# Designing an antibody Fv against a Campylobacterales HNH protein

The target is an HNH domain-containing protein from Campylobacterales.

Target sequence, possibly a single domain: MQNSKTFGTCITCQRYTALTKHHLTPKKRHKKKTKKKIDNLDALIMVCRKCHDGIHDLYDERTLAEQFNTLEKIYADEALQKHFAWVGKCKK

Starting Fv, with heavy (H:) and light (L:) chains each numbered sequentially: VH: EVQLVESGGGLIQPGGSLRLSCVVSGFSSSGFIGSWIRQAPGKGLEWVSVIWFDGDTNYADSVKGRFTISRDSSQNTLYLQMNSLRAEDTAVYYCARIIIKEPAWGQGTLVTVSS VL: DIQMTQSPSPLSASVGDRVTITCQASQDVFGALNWYQQKPGKAPKLLIHDASTLQAGVPSRFSGSGSGTDFTFTISSLQPEDIATYYCQQHLDSPYTFGGGTKVEIK

Computed backbone of the complex, before any changes:
């Protein structure tokens, strides 16, 4: 049963906790890409639920796909970083 | 590539004060979480302090009340203000970026506290 | 505070040997355990995060395992360039304490 959840360091808030998958590129676009693009690990990041929810609370799917489709762009956004810092102080 | 350069170390008497600086350059896309780690001569690593993106801080018990970590984001500079220095604060002080995707450490700056 | 105890320290081994370093936490840190390499005169370098995940560019001869309170760092075949002091660090709770270090030497 140890494989039912992934635990690790959230790449955005740096807490060690349960992780979720966040797709930087929408899944529909993955199916239309070449094998190289489909195998690109930069298209998927591991973040905790609170960071994941904040990403989607702050920006809609179109904005995420167009403006926040790399980890570098996510890190550069002040609103997201403020949220991640808040999450990083959470005990859970 | 991210580079961190510490400065401000030197010789100081017990009870004195010193301010360390760490200039960060080569940011690719990351926010700035800064930490100080120290290493006494011939000894191991000791975590000292951290400052998060929102300005919150944490400290090791051995330095609480005497050391203050701060940041000037307009100059990408991390500071460690060290007051009421003691002989046991003698160490090489490293600044570090603690984001696991792009961890980076400076070269260190030596602080010697001696009469 | 969470205390981190490393052993052995120091350690002598021959080129090609399997080297094992252990780290014990005074409380459960789950998998929030990092391993660093520090060569003489240099800043530490993060090799492994979250007990077992290698940083990019780190040779596959390095590995880590464990969870909870007992952790192991292994060099499967010691190379001359692996002469260094190795540190564990828990990153679950502040203060983010380090182990005392293990100096690895070639005999």
């Amino acid at each position: 049963m140890q494989n039912s959840k992934t635990f690790g360091t959230c790449i955005t808030c740096q807490r060690y906790t349960a992780l979720t998958k966040h797709h930087l590129t929408p899944k529909k676009r993955h199916k239309k890409k070449t094998k190289k693009k489909i195998d690109n690990l930069d298209a998927l990041i591991m973040v905790c639920r609170k960071c994941h929810d904040g990403i989607h609370d702050l920006y809609d799917e179109r904005t995420l796909a167009e403006q926040f489709n790399t980890l570098e762009k996510i890190y550069a956004d002040e609103a997201l970083q403020k949220h991640f810092a808040w999450v990083g102080k959470c005990k859970k | 590539e991210v580079q961190l350069v510490e400065s401000g170390g030197g010789l100081i008497q017990p009870g004195g004060s010193l301010r360390l600086s760490c200039v960060v350059s080569g940011f690719s896309s990351s926010g700035f979480i800064g930490s100080w780690i120290r290493q006494a001569p011939g000894k191991g690593l000791e975590w000292v302090s951290v400052i998060w993106f929102d300005g919150d801080t944490n400290y090791a018990d051995s330095v609480k009340g005497r050391f203050t970590i701060s940041r000037d984001s307009s100059q990408n500079t991390l500071y460690l203000q060290m007051n009421s220095l003691r002989a046991e604060d003698t160490a090489v002080y490293y600044c570090a970026r603690i984001i696991i995707k792009e961890p980076a450490w400076g070269q260190g700056t030596l602080v010697t506290v001696s009469s | 505070d969470i205390q981190m105890t490393q052993s052995p320290s120091p350690l002598s081994a021959s080129v090609g040997d399997r080297v094992t370093i252990t780290c014990q936490a005074s409380q459960d840190v789950f998998g929030a355990l990092n391993w660093y390499q520090q060569k003489p005169g240099k800043a530490p370098k993060l090799l492994i995060h979250d007990a077992s995940t290698l940083q990019a560019g780190v040779p596959s001869r390095f590995s880590g395992s464990g969870s909870g309170t007992d952790f192991t760092f292994t060099i499967s075949s010691l190379q001359p360039e692996d002469i260094a002091t190795y540190y564990c660090q828990q990153h679950l709770d502040s203060p983010y304490t380090f182990g005392g270090g293990t100096k690895v030497e070639i005999k």

Every structure and binding effect described here is computed rather than measured.

## H:Ile100Ala + L:Gly31Glu

What happens when H:Ile100Ala trims CDR-H3 and L:Gly31Glu adds charge to CDR-L1? Predicted binding is weaker. In the starting design, H:Ile100 rests against target Thr9 and hydrogen-bonds through its backbone to Gln14, while the backbone of L:Gly31 bonds to Tyr16. The variant cannot be placed reliably. Lost nonpolar surface or crowding by glutamate could be responsible.

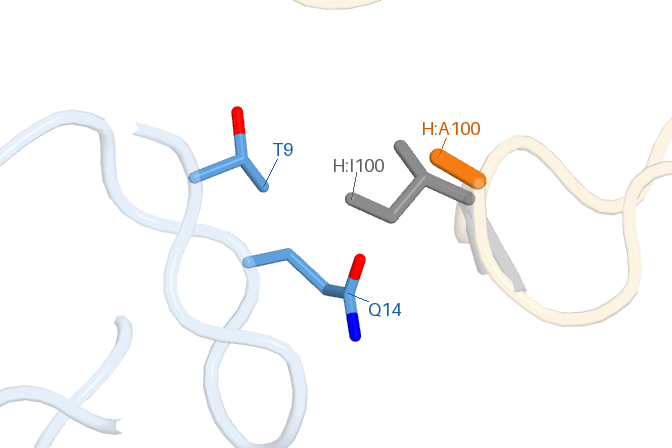
H:Ile100Ala overlaid on the earlier pose near Thr9 and Gln14, with the old side chain gray, the new one orange and target residues blue. The close-ups each come from a single predicted structure, whose polar contacts are dashed; only those that persist from model to model count as bonds in the text.

## H:Ser29Phe + L:Ala32Ile

Is there room for H:Ser29Phe in CDR-H1 and L:Ala32Ile in CDR-L1? The variant comes out behind in the prediction. The serine only grazes target Tyr75 and Ala76, and the alanine lies against Tyr16. With both enlarged, no dependable pose emerges, so crowding is plausible but cannot be assigned to either site.

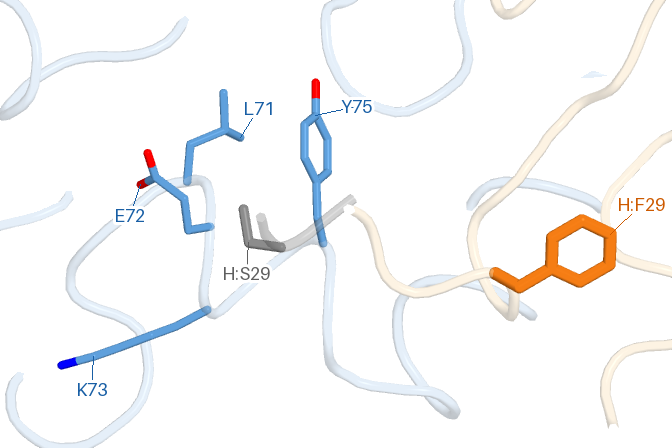
H:Ser29Phe overlaid on the earlier pose near target Leu71, Glu72, Lys73 and Tyr75.

## H:Lys101Ala

What does shortening a CDR-H3 side chain with H:Lys101Ala do? The variant is predicted to bind much more tightly and becomes the current lead. Lysine lies against target Ile11 and Leu71, both hydrophobic. Alanine keeps the Ile11 contact, and nearby H:Ile99 now reaches Gln14. Holding a charge against nonpolar residues is costly, so removing it probably lets the loop settle more comfortably.

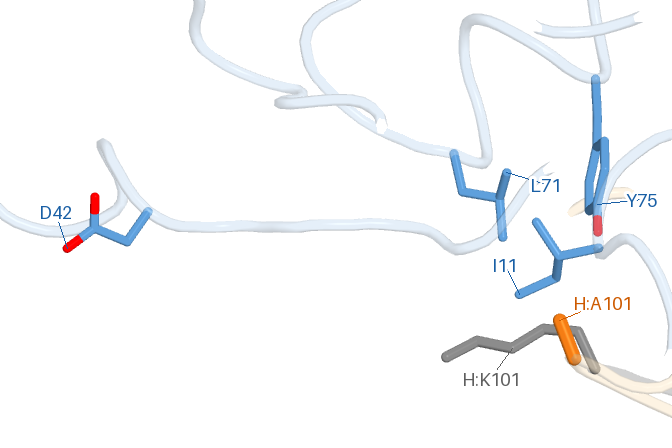
H:Lys101Ala with target Ile11, Asp42, Leu71 and Tyr75.

## H:Ser28Thr + L:Phe30Ile

How does the Fv respond to H:Ser28Thr in CDR-H1 and L:Phe30Ile in CDR-L1? Predicted binding is about the same, and the current lead stays. Isoleucine takes over phenylalanine's contact with target Tyr16, joined by L:Leu92, suggesting that an aromatic ring is dispensable here. Meanwhile, threonine loses serine's faint touch on Glu72 and Tyr75, and H:Phe27 leaves Glu72. Gains and losses may cancel.

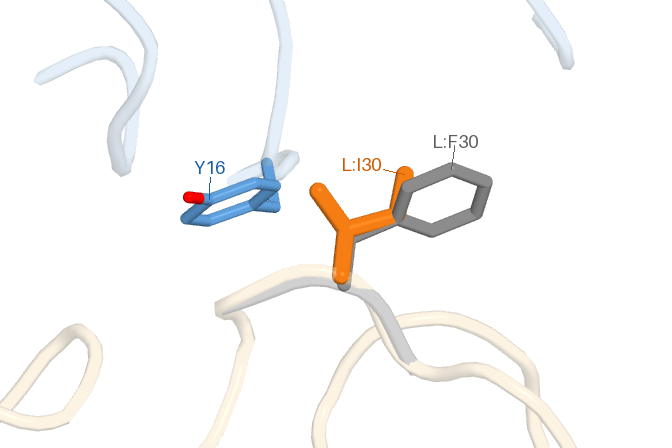
L:Phe30Ile beside target Tyr16.

## H:Ile99Leu

Does moving a side-chain branch in CDR-H3 with H:Ile99Leu matter? The variant falls far behind in the prediction and is set aside. Isoleucine touches both Gln14 on a target strand and Tyr75 on a helix, whereas the leucine variant has no trustworthy pose. The two residues are equally large and similarly hydrophobic, which points to shape in this setting.

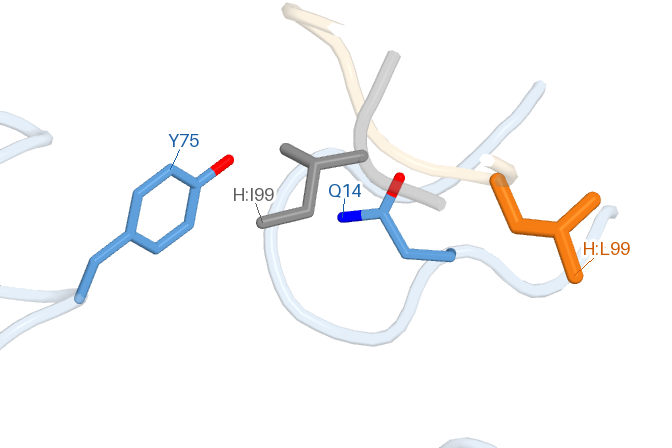
H:Ile99Leu overlaid on the earlier pose near target Gln14 and Tyr75.

## H:Phe27Asn + H:Asp54Trp

What follows from H:Phe27Asn in CDR-H1 together with H:Asp54Trp in CDR-H2? Predicted binding is much weaker. Asparagine only skims target Glu72, where phenylalanine sat firmly. Tryptophan keeps aspartate's contact with Ala85 and adds Cys13, Gln81 and Phe84, but forfeits the salt bridge to Lys89. H:Trp52 and H:Asp56 also stop nestling against that lysine, and H:Phe53 leaves Glu78. The added surface apparently cannot repay these losses, though both substitutions may contribute.

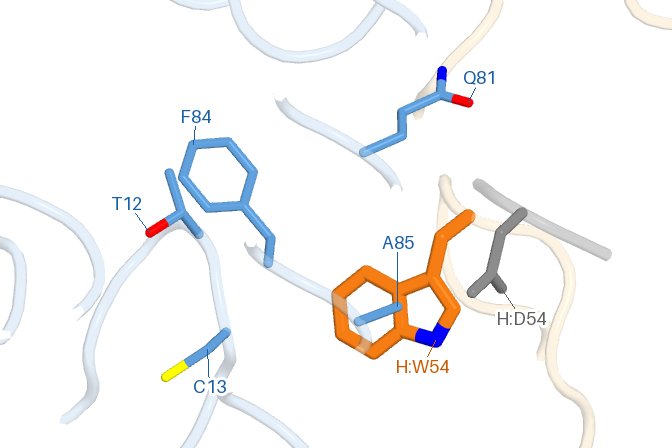
H:Asp54Trp with target Thr12, Cys13, Gln81, Phe84 and Ala85, the old binder overlaid on the new pose.

## H:Ile99Leu + L:Phe30Ile

What if H:Ile99Leu in CDR-H3 is combined with L:Phe30Ile in CDR-L1? The pair comes out ahead in the prediction, and both substitutions join H:Ala101 in the current lead. Leucine keeps target Tyr75 but releases Gln14, which H:Ile98 picks up, while H:Ile100 gains Ile11. L:Ile30 stays against Tyr16, although L:Gly31 loses its backbone hydrogen bond there.

Leucine alone fares badly, and L:Ile30 brings no gain alongside H:Thr28, so the benefit seems to depend on the combination. Perhaps the smaller light-chain residue lets CDR-H3 seat differently.

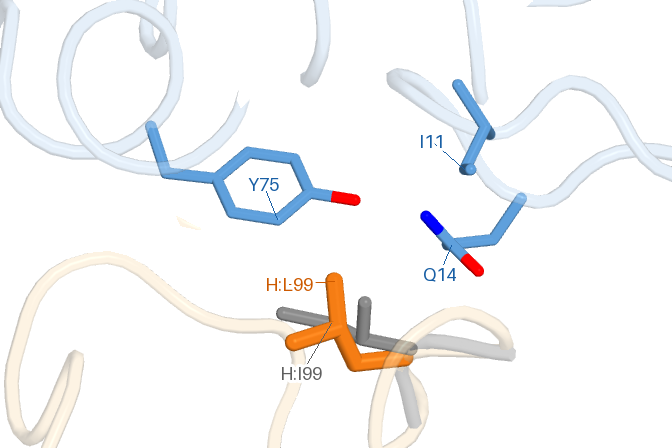
H:Ile99Leu with target Ile11, Gln14 and Tyr75.

## H:Gly31Met + H:Asp56Leu

How do two more hydrophobic side chains fare, H:Gly31Met in CDR-H1 and H:Asp56Leu in CDR-H2? The variant is predicted to bind much more weakly. Methionine merely brushes target Gln81, as glycine did, along with Phe84. Leucine cannot keep aspartate's salt bridge to Lys89 and meets Lys92 instead.

The pose shifts: H:Trp52 leaves Lys89, and H:Phe53 trades Glu78 and Lys82 for Ala85. Regained contacts with Gln14 and Tyr16 do not compensate. The missing charge pair is a likely cause, though it is not tested alone.

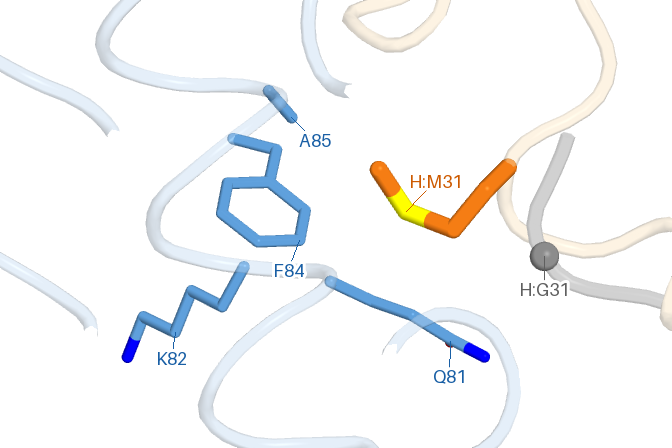
H:Gly31Met with target Gln81, Lys82, Phe84 and Ala85.

## L:Leu92Arg + L:Asp93Glu

Can CDR-L3 accommodate L:Leu92Arg + L:Asp93Glu? Predicted binding becomes much weaker. Arginine hardly reaches target Tyr16, which leucine covered, and glutamate loses aspartate's salt bridge to Lys91 despite carrying the same charge. H:Trp52 and H:Phe53 also slip from Lys89, Glu78 and Lys82, even as the heavy chain gains contacts at Tyr75 and Gln14. Side-chain length may matter here as well as charge.

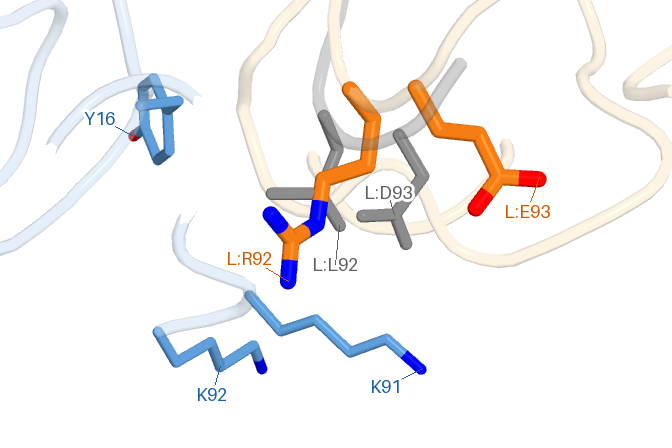
L:Leu92Arg + L:Asp93Glu with target Tyr16, Lys91 and Lys92.

## H:Ser28Thr

What does H:Ser28Thr do by itself in CDR-H1? It comes out behind the current lead in the prediction. Neither serine nor threonine holds a lasting contact with the target in this background, so the contacts do not explain the drop.

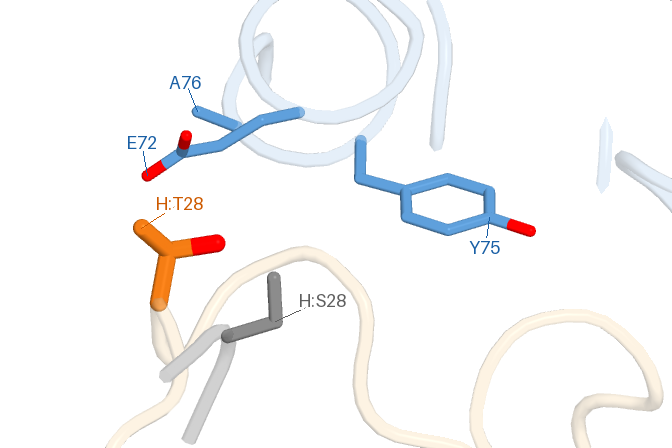
H:Ser28Thr with target Glu72, Tyr75 and Ala76.

## L:Leu92Arg + L:Ser94Tyr

What changes when L:Leu92Arg is paired with L:Ser94Tyr, also in CDR-L3? The variant is predicted to bind far more weakly. Arginine again gives up most of leucine's contact with target Tyr16, and tyrosine, like serine, finds no stable partner. H:Phe53 exchanges Glu78 and Lys82 for Ala85, and H:Ile98 loses Gln14. Both arginine variants suffer, suggesting that Tyr16 prefers a nonpolar neighbor, although each carries a second substitution.

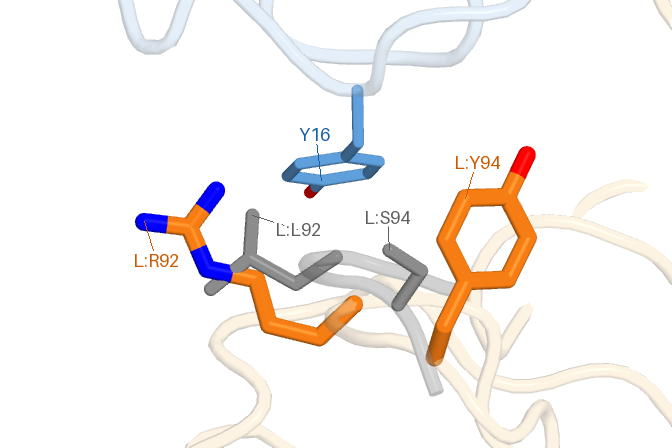
L:Leu92Arg + L:Ser94Tyr with target Tyr16.

## H:Ser28Arg + L:Ile30Leu

Where do H:Ser28Arg in CDR-H1 and L:Ile30Leu in CDR-L1 take the design? It lands far behind in the prediction. In the current lead, the serine has no consistent target contact and the isoleucine leans on Tyr16. The variant's placement is too uncertain to tell whether arginine's bulk and charge or leucine's different branching is at fault.

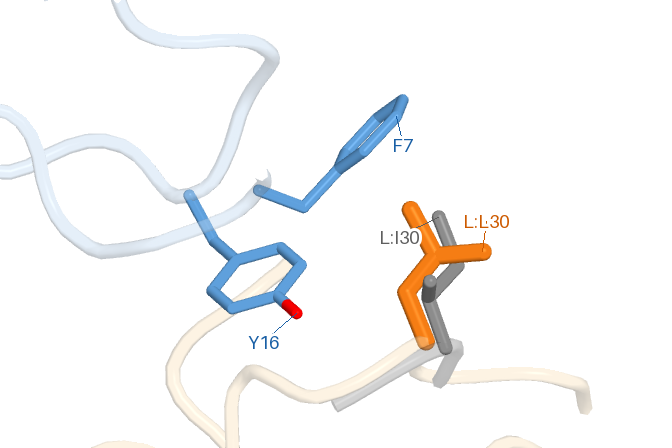
L:Ile30Leu overlaid on the earlier pose near target Phe7 and Tyr16.

## L:Gly31Ile

What is the effect of adding a side chain in CDR-L1 with L:Gly31Ile? Predicted binding is much weaker. Glycine only lightly touches target Tyr16 in the current lead, yet replacing it leaves no reliable pose. The loop may need glycine's small size or backbone freedom, which would also fit the earlier variant with glutamate here.

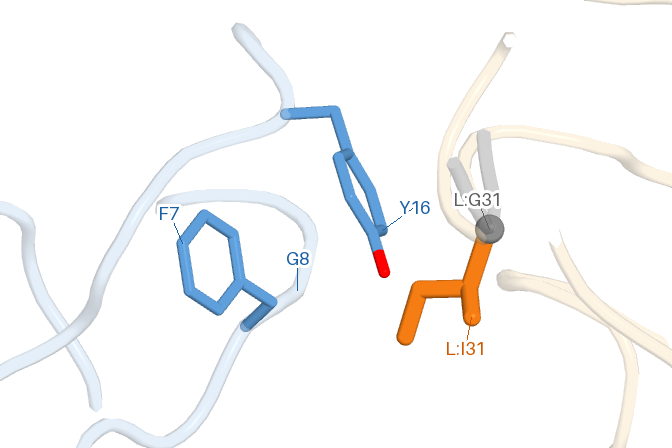
L:Gly31Ile overlaid on the earlier pose near target Phe7, Gly8 and Tyr16.

## H:Gly55Asp

Does another negative charge in CDR-H2, from H:Gly55Asp, make a difference? Predicted binding is essentially unchanged, and the current lead stands. Although it sits between the aspartates that pair with target Lys89, neither the old residue nor the new one engages the target. An acid presumably helps only where it can reach a partner.

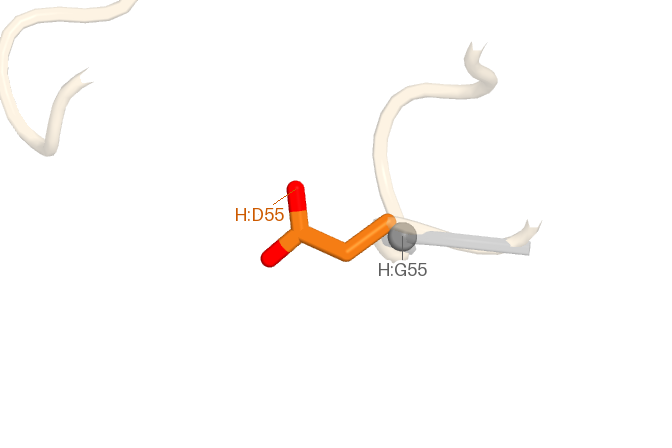
H:Gly55Asp, with no target residue close enough to draw.

## H:Trp52Gln

What happens when H:Trp52Gln replaces an aromatic side chain in CDR-H2? The variant comes out far behind in the prediction. Tryptophan lies against target Lys89, and with glutamine the complex cannot be modelled convincingly. The broad ring probably supports the lysine's long side chain, and may also shape the loop, in ways a flexible amide cannot.

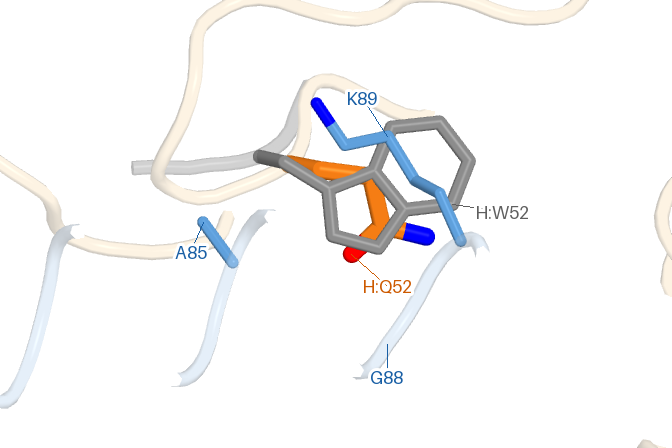
H:Trp52Gln overlaid on the earlier pose near target Ala85, Gly88 and Lys89.

## The final design and what the target wants

The best design carries H:Ile99Leu + H:Lys101Ala + L:Phe30Ile. It is predicted to bind much more tightly than the starting Fv, with moderate confidence in the modelled interface.

Final sequence: VH: EVQLVESGGGLIQPGGSLRLSCVVSGFSSSGFIGSWIRQAPGKGLEWVSVIWFDGDTNYADSVKGRFTISRDSSQNTLYLQMNSLRAEDTAVYYCARILIAEPAWGQGTLVTVSS VL: DIQMTQSPSPLSASVGDRVTITCQASQDVIGALNWYQQKPGKAPKLLIHDASTLQAGVPSRFSGSGSGTDFTFTISSLQPEDIATYYCQQHLDSPYTFGGGTKVEIK

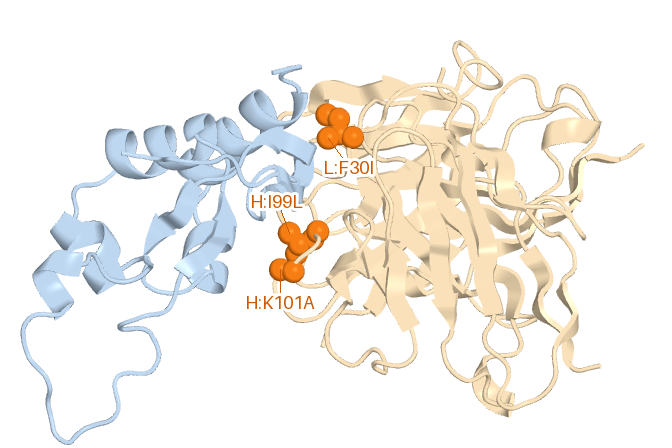
The final complex, with the target pale blue, the binder pale orange and side chains that differ from the start as orange spheres.

The predictions favor a nonpolar CDR-H3 across target Thr9, Ile11, Gln14 and Tyr75. H:Ile98, H:Leu99 and H:Ile100 supply aliphatic surface, and small, uncharged H:Ala101 gives the clearest single gain. Leucine at H:99 is favored only in the company of L:Ile30.

Around target Tyr16, they favor nonpolar L:Ile30 and L:Leu92, small L:Ala32 and glycine at L:31. L:His91 and L:Asp50 also touch this tyrosine, and the aspartate hydrogen-bonds to Thr9, though neither is varied.

Target Lys89 appears to want the ring of H:Trp52 together with the acids H:Asp54 and H:Asp56, while Lys91 pairs with L:Asp93. H:Phe53 covers helical Glu78, Gln81 and Lys82, and H:Phe27 rests against Glu72.

The predictions discourage lysine at H:101, bulk at L:31 and glutamine at H:52. Less certainly, since the evidence comes from paired substitutions, they also disfavor arginine at L:92 and trading salt bridges for hydrophobic surface.